The starting design is a 66-residue minibinder that lays its second helix against a polyketide cyclase from Paracoccaceae.

Target sequence: MIEIEHRIRIECDLETVWRILADIPSWPGWTPTVSGASVLPGDGLKRFVLKQSMQRAATWTVTDWRQGNGFIWERVDGRLCYRAEHSLLCEEKNVISIARLWVTGAGVVTRLLMAPIFKTVVAVENRALKQRCETAGTLGGGVQERPSEDKNDV

Starting binder: MSARERKKKLRRKIVKEETKKVLEKSYDAYLEYKNGKISKREMFFKILSILMEAIMEIGRVFDPDD

Predicted complex (target, then binder):
């Protein structure tokens, strides 16, 4: 089993981090490893179709939705089973974002070769969340819904 | 040639073939970047996908299904 964990400190309030993280259809706008994200309509569990990197689009099914604090979702790809967790912890005025990934169904050689790639992808995604949140926090103090870049322009 | 020797030969062949594919496709991605057709970031993720595809093919011969 491949098991990855990445932690990052985000200098932003929990509500803002959660709002950005939980808006999965908007992830392609700031997540470099996600080129497409859409909701699959239905009455059951939350489901999303994600286009990750240059791979085929895949369905992720939310199995645990922790409003304001994180979620767990799962994807099956042939014999590979992915489980990912996003958890947010409040630490004084900061948020600790914990990204976890478990992959089962891979043999020893596949695990050894894919683990560093998965570790890189998880870290890239978590850093992108930090950057997006800290930019929103900097620009969001009393301004319009959309951030402005006028601080660096005249 | 024994079954073990045939399996070893197949594995070496596949690793060699997949390594060659990775180098050729990655060089093609670099040329696209150099020629202004894609960004540096697009090149990085393209090469990452090339690696993932090769790893899956290599894993198929080292980690077979029953």
């Amino acid at each position: 089993m491949i098991e990855i964990e990445h932690r990052i400190r985000i200098e932003c309030d929990l509500e803002t981090v959660w709002r950005i993280l939980a808006d999965i259809p908007s992830w392609p706008g700031w997540t470099p490893t996600v080129s497409g994200a859409s909701v699959l309509p239905g009455d059951g569990l939350k489901r999303f179709v994600l286009k990750q990197s240059m791979q085929r689009a895949a369905t992720w099914t939310v199995t645990d939705w922790r409003q304001g604090n994180g979620f767990i979702w799962e994807r099956v790809d042939g014999r590979l089973c992915y489980r990912a967790e996003h958890s947010l912890l409040c630490e004084e005025k900061n948020v600790i974002s914990i990204a976890r990934l478990w992959v089962t169904g891979a043999g020893v050689v596949t695990r050894l070769l894919m683990a560093p790639i998965f570790k890189t992808v998880v870290a890239v995604e978590n850093r992108a969340l930090k950057q997006r949140c800290e930019t929103a926090g900097t620009l969001g103090g009393g301004v319009q819904e959309r951030p402005s870049e006028d601080k660096n322009d005249v | 040639m024994s079954a073990r020797e045939r399996k070893k030969k197949l594995r070496r062949k596949i690793v060699k073939e997949e390594t060659k594919k990775v180098l050729e496709k990655s060089y093609d991605a670099y040329l696209e970047y150099k020629n202004g057709k894609i960004s540096k970031r697009e090149m990085f993720f393209k090469i990452l996908s090339i690696l993932m595809e090769a790893i899956m093919e290599i894993g198929r011969v080292f980690d077979p299904d029953d």

All structures here are computed, and every binding outcome is a prediction rather than a measurement.

Binder R41 and F45 meet the target loop at P32 and T33, and binder S49 hydrogen-bonds to the backbone of target M54. Binder L48, M52 and I55 cover a hydrophobic target helix bearing L113, M114 and I117. At that helix's start, binder D63 hydrogen-bonds to the backbone of target V108, V109 and T110. Each mutant is made from the best design so far.

The first mutant carries S49→Q and I58→M. S49 bonds to target M54, while I58 grazes target V109 and L113. How does it bind compared with the starting design?

Prediction: More weakly. No reliable pose emerges. Glutamine may be too long to keep serine's hydrogen bond, but either edit could be responsible.

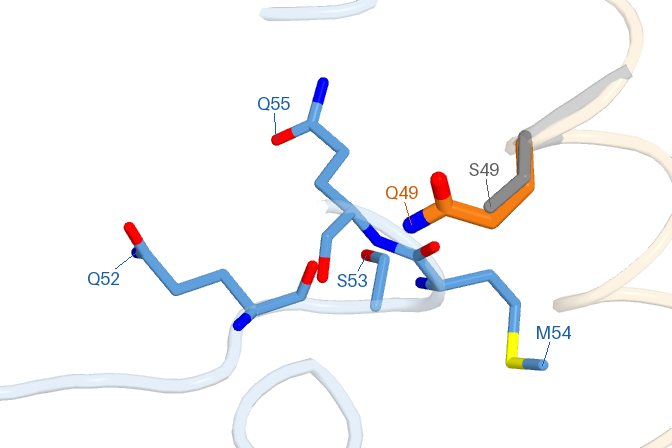
S49→Q overlaid on the earlier pose near target S53 and M54, with the old side chain gray, the new one orange and target residues blue. Each close-up shows one of several predicted models, with close polar atoms joined by dashes; the text goes by what most predictions agree on, which may be fewer bonds.

F45 rests on target P32 and T33, and I55 on target L113 and M114. Do F45→M and I55→F tend to improve or spoil binding?

Prediction: They improve it greatly, and both are carried forward. M45 keeps the loop contacts and reaches target V124, while F55 lies on target L113 and I117. Binder M56 and I58 gain contacts with target M114 and L113, respectively. Flexible methionine and a broad ring probably fit this nonpolar surface better, though their contributions cannot be separated.

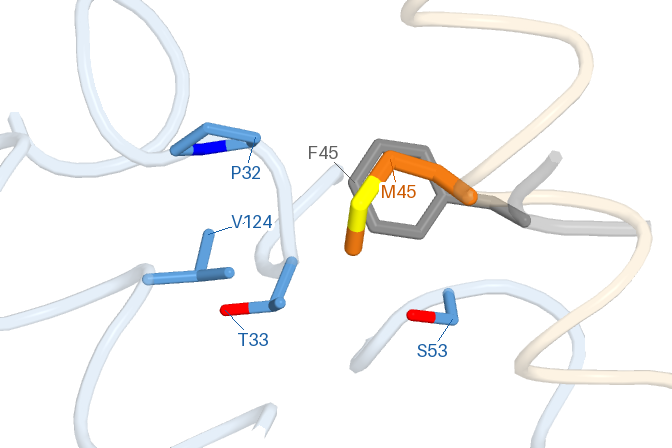
F45→M beside target P32, T33 and V124.

F44 touches target T120, and G59 lies just within reach of target V109, T110 and L113. Would F44→K with G59→D make binding worse or better?

Prediction: Far worse. The binder cannot be placed with confidence. Both edits bring charge near a largely nonpolar helix, and aspartate may not fit where glycine did.

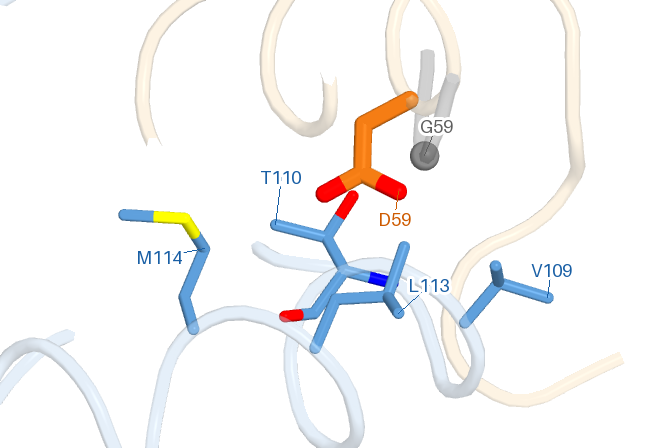
G59→D overlaid on the earlier pose near target V109, T110 and L113.

M52 sits against target M114 and I117, and G59 skims the start of the same helix. Does the design bind better with M52→V and G59→S?

Prediction: No, far worse, and the pose is uncertain. A second setback involving G59 suggests there is little room for a side chain there, although valine is also a poorer helix former than methionine.

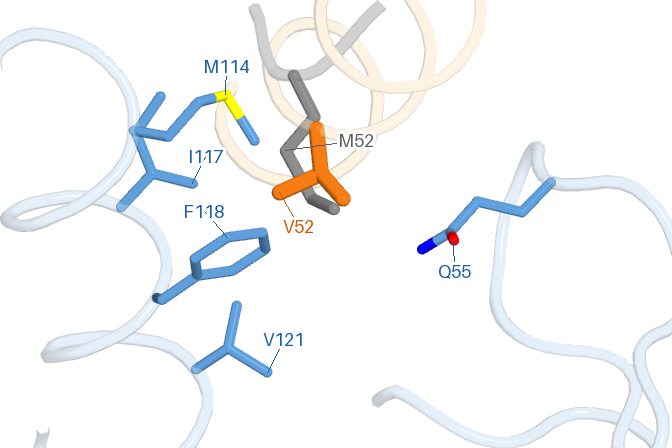
M52→V near target M114, I117 and F118.

F44→L changes the ring that meets target T120, and L51→S changes a leucine that brushes target I117. How does this mutant bind compared with the best design so far?

Prediction: Much more weakly, with no dependable pose. Such modest contacts do not explain the loss. These hydrophobic residues may also support the binder's own fold.

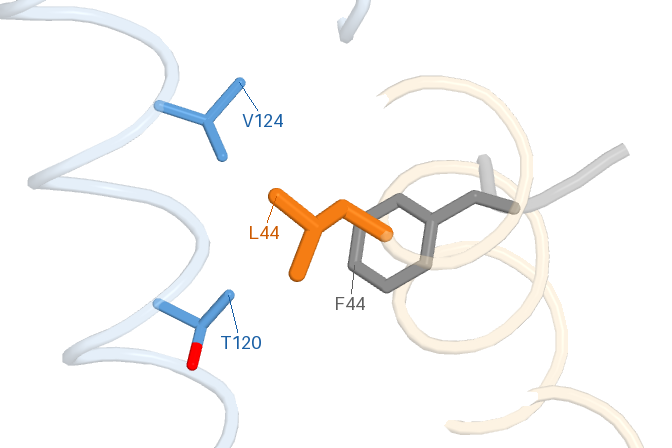
F44→L near target T120 and V124.

M52 covers target M114 and I117, while D63 bonds to the target backbone from G107 to T110. Do M52→W and D63→I tend to help or harm binding?

Prediction: They harm it severely, and no clear pose remains. Aspartate can cap the exposed backbone NH groups at the start of a helix, which isoleucine cannot. Tryptophan's bulk may add to the cost.

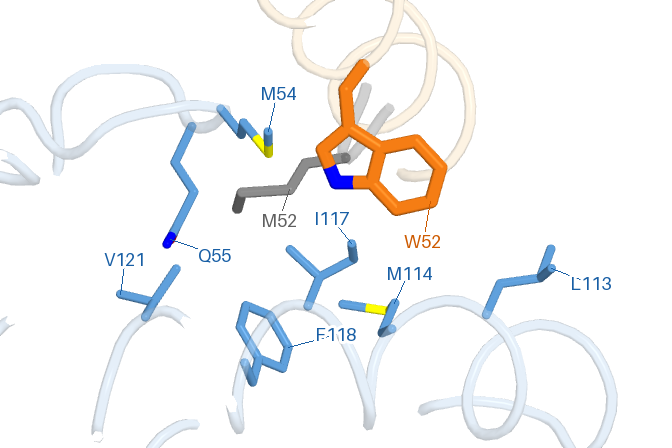
M52→W among target Q55, M114 and I117.

R41 leans on target P32, and L48 nestles among target I117, T120 and V121. Would R41→L with L48→Q make for a worse or a better binder?

Prediction: Worse. L41 still meets target P32, and binder K46 picks up target M54, but Q48 only skims target I117 and T120. A polar amide is probably a poor substitute for leucine in this patch.

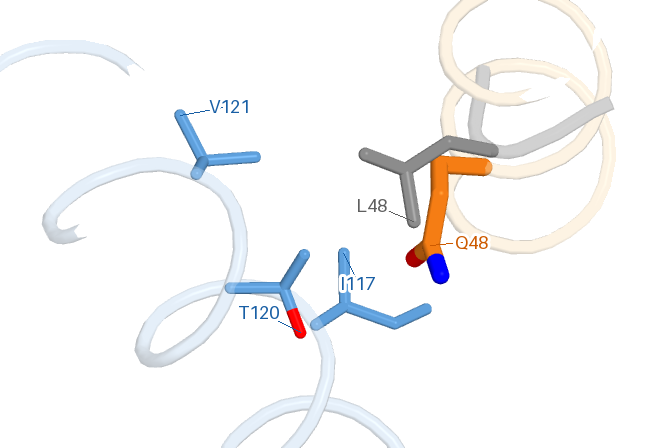
L48→Q beside target I117, T120 and V121.

M52 contacts target M114 and I117, and F62 rests on target V109. Is binding better with M52→N and F62→M?

Prediction: No, about the same, so neither edit is kept. N52 retains target I117, M62 retains target V109, and binder L51 settles against target I117. Position 52 apparently tolerates a smaller, polar residue, at least in this pairing.

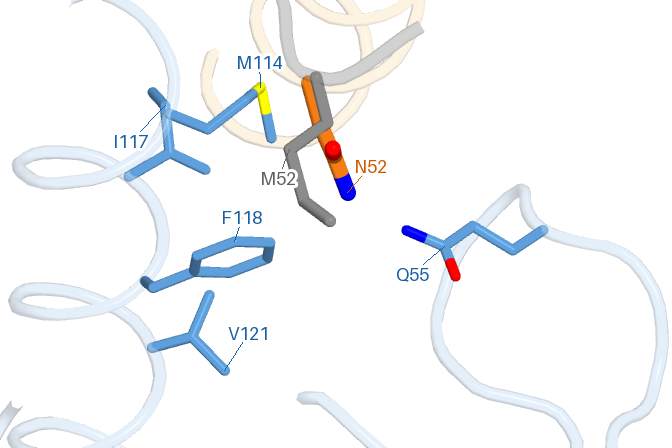
M52→N near target Q55, M114 and I117.

F55→M replaces the ring on target L113 and I117, and D63→Q replaces the aspartate capping that helix. How does binding compare with the best design so far?

Prediction: It is much weaker, and the binder shifts. M55 still covers the target helix, but Q63 now bonds to the backbone of target D77, R79 and L80. Binder M45 loses target T33, and binder L48 loses target I117. Longer, uncharged glutamine seems unable to hold the cap, though losing the ring may matter too.

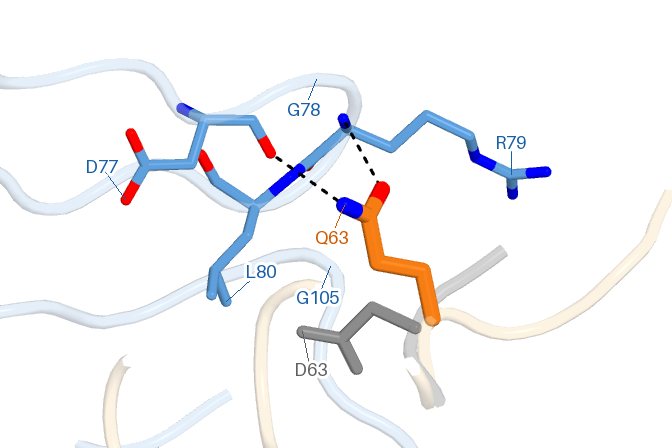
D63→Q near target D77, R79 and L80, with the old binder overlaid on the new pose.

M45 touches target P32, T33 and V124, while E53 grazes target M54. Are M45→Q and E53→R likely to improve or spoil binding?

Prediction: They spoil it. Q45 hydrogen-bonds to the backbone of target P32 and meets target S53, but gives up T33 and V124. R53 makes only glancing contact. The new bond probably does not repay the lost nonpolar packing.

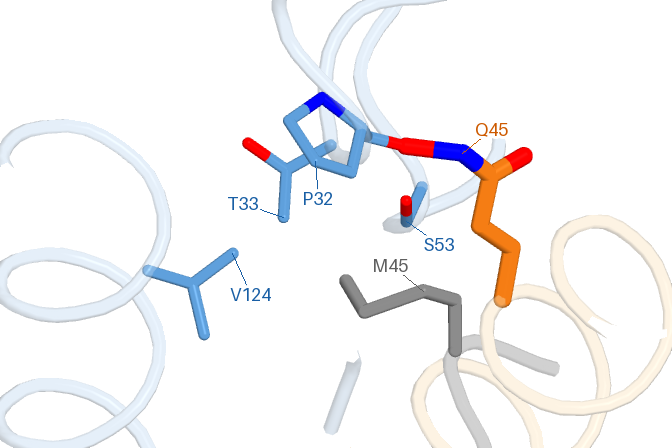
M45→Q among target P32, T33, S53 and V124.

S49 now hydrogen-bonds to target S53 and touches target M54, while M52 spans target M114 and I117. Would S49→L and M52→T weaken or strengthen binding?

Prediction: They weaken it. L49 meets target S53 without a hydrogen bond, T52 keeps only target M114, and binder M45 loses target T33. As with glutamine earlier, a larger residue at position 49 may suit this loop less well than serine.

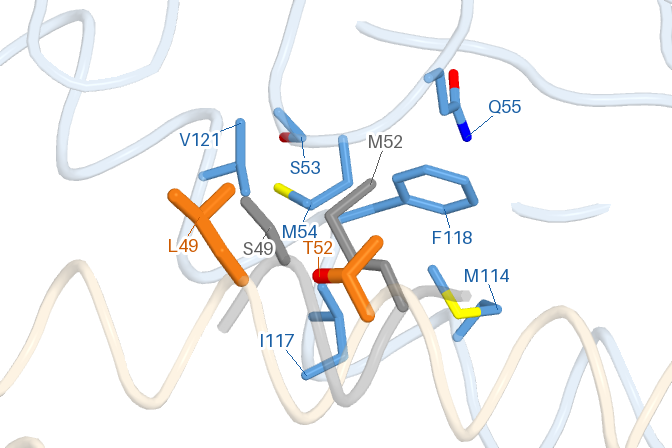
M52→T and S49→L near target S53, M54 and M114.

F55 lies across target L113 and I117, and the terminal D66 brushes target R79. Does the binder do better with F55→H and D66→K?

Prediction: No, far worse, with no trustworthy pose. Histidine's smaller, more polar ring probably suits the hydrophobic helix poorly, and lysine may be repelled by target R79.

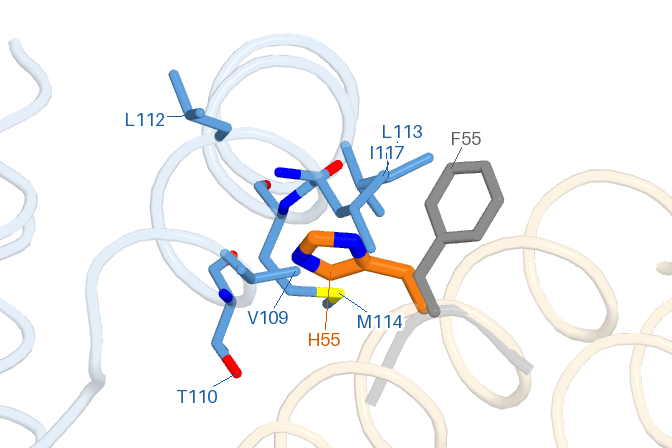
F55→H overlaid on the earlier pose near target L113 and I117.

F44→Y adds a hydroxyl to the ring on target T120, and L48→I reshapes the side chain against target I117, T120 and V121. How does this mutant's binding compare?

Prediction: It about matches the best design so far and is set aside. Y44 has no lasting target contact, I48 touches its neighbours only lightly, and binder M45 loses target T33. Preserving aromatic and aliphatic character may matter more here than the exact contacts.

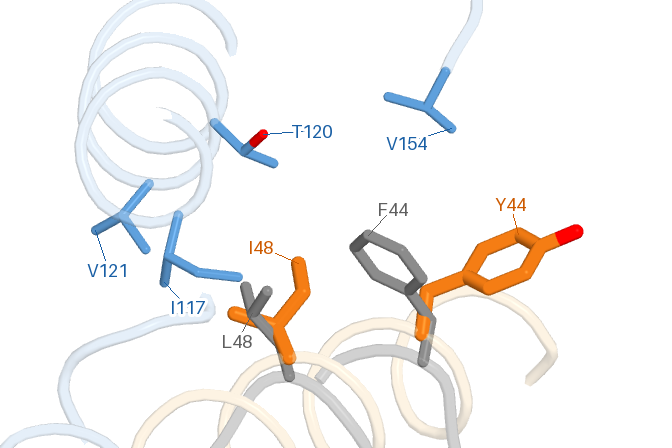
L48→I and F44→Y near target I117, T120 and V121.

M52 lies on target M114 and I117, and D63 caps their helix. Do M52→L and D63→P tend to improve binding or spoil it?

Prediction: They spoil it badly, and the pose moves. L52 keeps both contacts and adds target F118, but P63 leaves the helix for target R79. Binder M56 and I58 also lose contacts with that helix. Proline cannot supply the capping bonds, which is the likelier cause.

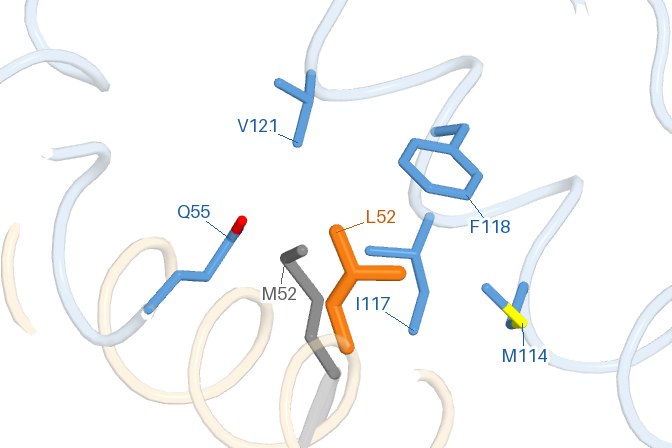
M52→L beside target M114, I117 and F118.

Neither K9, in the binder's first helix, nor P64, in its tail, has a steady target contact. Would K9→A and P64→A make binding worse or better?

Prediction: Better, and both edits are carried forward. Neither alanine holds a target contact either, so the contacts do not explain the gain. Removing proline might let neighbouring D63 settle more comfortably, or alanine might stabilize the first helix.

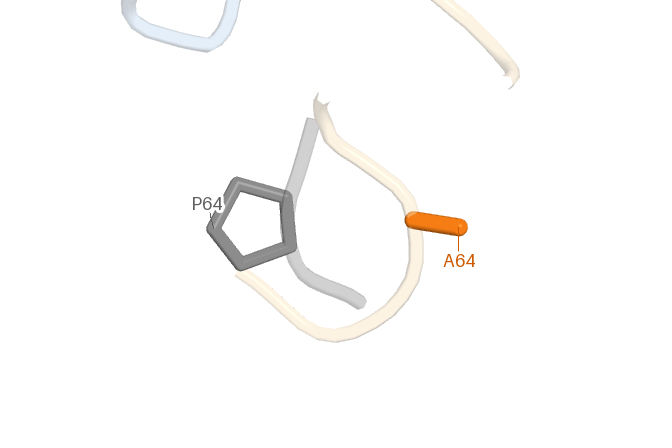
P64→A, with no target residue near enough to draw.

In the updated design, loop residue S39 meets target K151, and L48 rests on target I117 and T120. Does it bind better with S39→D and L48→Q?

Prediction: No, worse. D39 forms no lasting contact with target K151 despite their opposite charges, and Q48 only grazes target T33, T120 and V121. Both mutants containing Q48 lose ground, suggesting that this position prefers a hydrophobic residue.

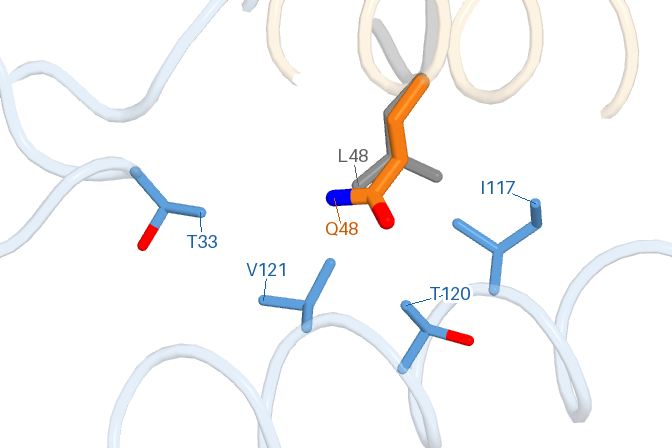
L48→Q near target T33, I117, T120 and V121.

M52→A trims the side chain on target M114 and I117, and R60→A trims one that skims target T110. How does this mutant bind relative to the best design so far?

Prediction: About equally, and the edits are not kept. Both alanines lightly touch the same partners. Methionine at position 52 thus seems dispensable, so earlier losses may owe more to the accompanying edits or to awkward replacement shapes.

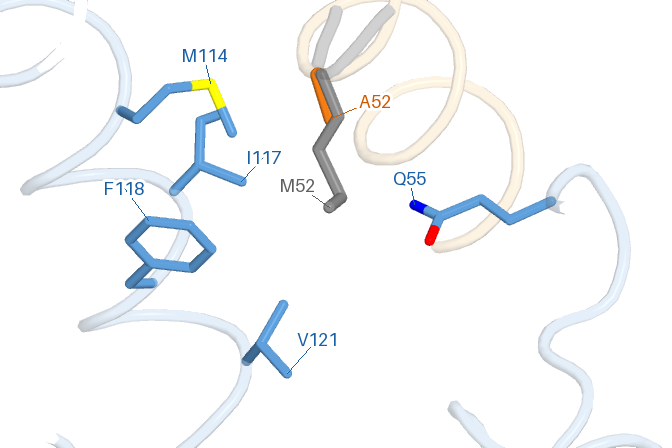
M52→A near target M114 and I117.

D28, in the first helix, and E53, in the second, have no persistent target contacts. Do D28→A and E53→N tend to help or hinder binding?

Prediction: They seem to do neither, and are dropped. A28 stays out of contact and N53 just brushes target M54 and Q55, so both positions are probably peripheral.

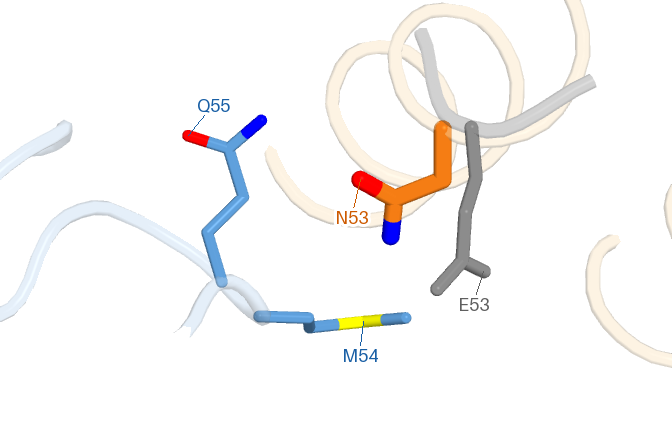
E53→N near target M54 and Q55.

The best design overall carries K9→A, F45→M, I55→F and P64→A. It is predicted to bind far better than the starting design, with a confidently modelled interface.

Final binder: MSARERKKALRRKIVKEETKKVLEKSYDAYLEYKNGKISKREMFMKILSILMEAFMEIGRVFDADD

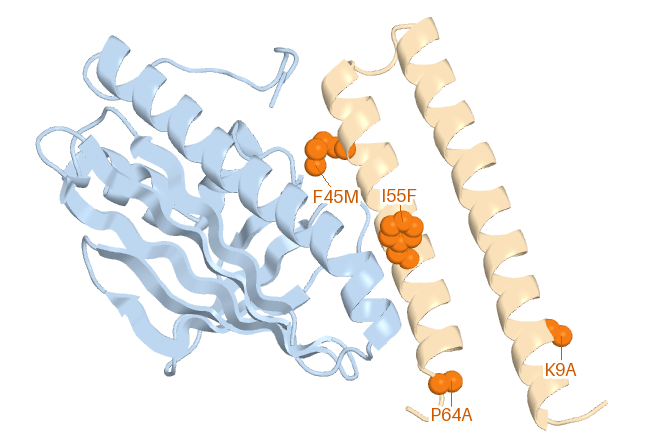
The final complex, with the target pale blue, the binder pale orange and the side chains that differ from the start as orange spheres.

Against this target, the predictions favor a hydrophobic helical face with a polar anchor at one end. Binder D63 appears to be that anchor, capping the target helix at V108 to T110. Every mutant replacing it fares far worse, though each carries a second edit. Along the face, the predictions favor phenylalanine at binder position 55 over target L113 and I117, together with methionine at 45 against target P32 and T33. They also favor an aliphatic residue at binder position 48, an aromatic at 44, serine at 49 and glycine at 59, with L51, M56 and I58 extending the nonpolar surface. Binder positions 52 and 62 allow some latitude. The changes to avoid are removing the aspartate cap, enlarging positions 49 or 59, and putting polar side chains at 45, 48, 51 or 55.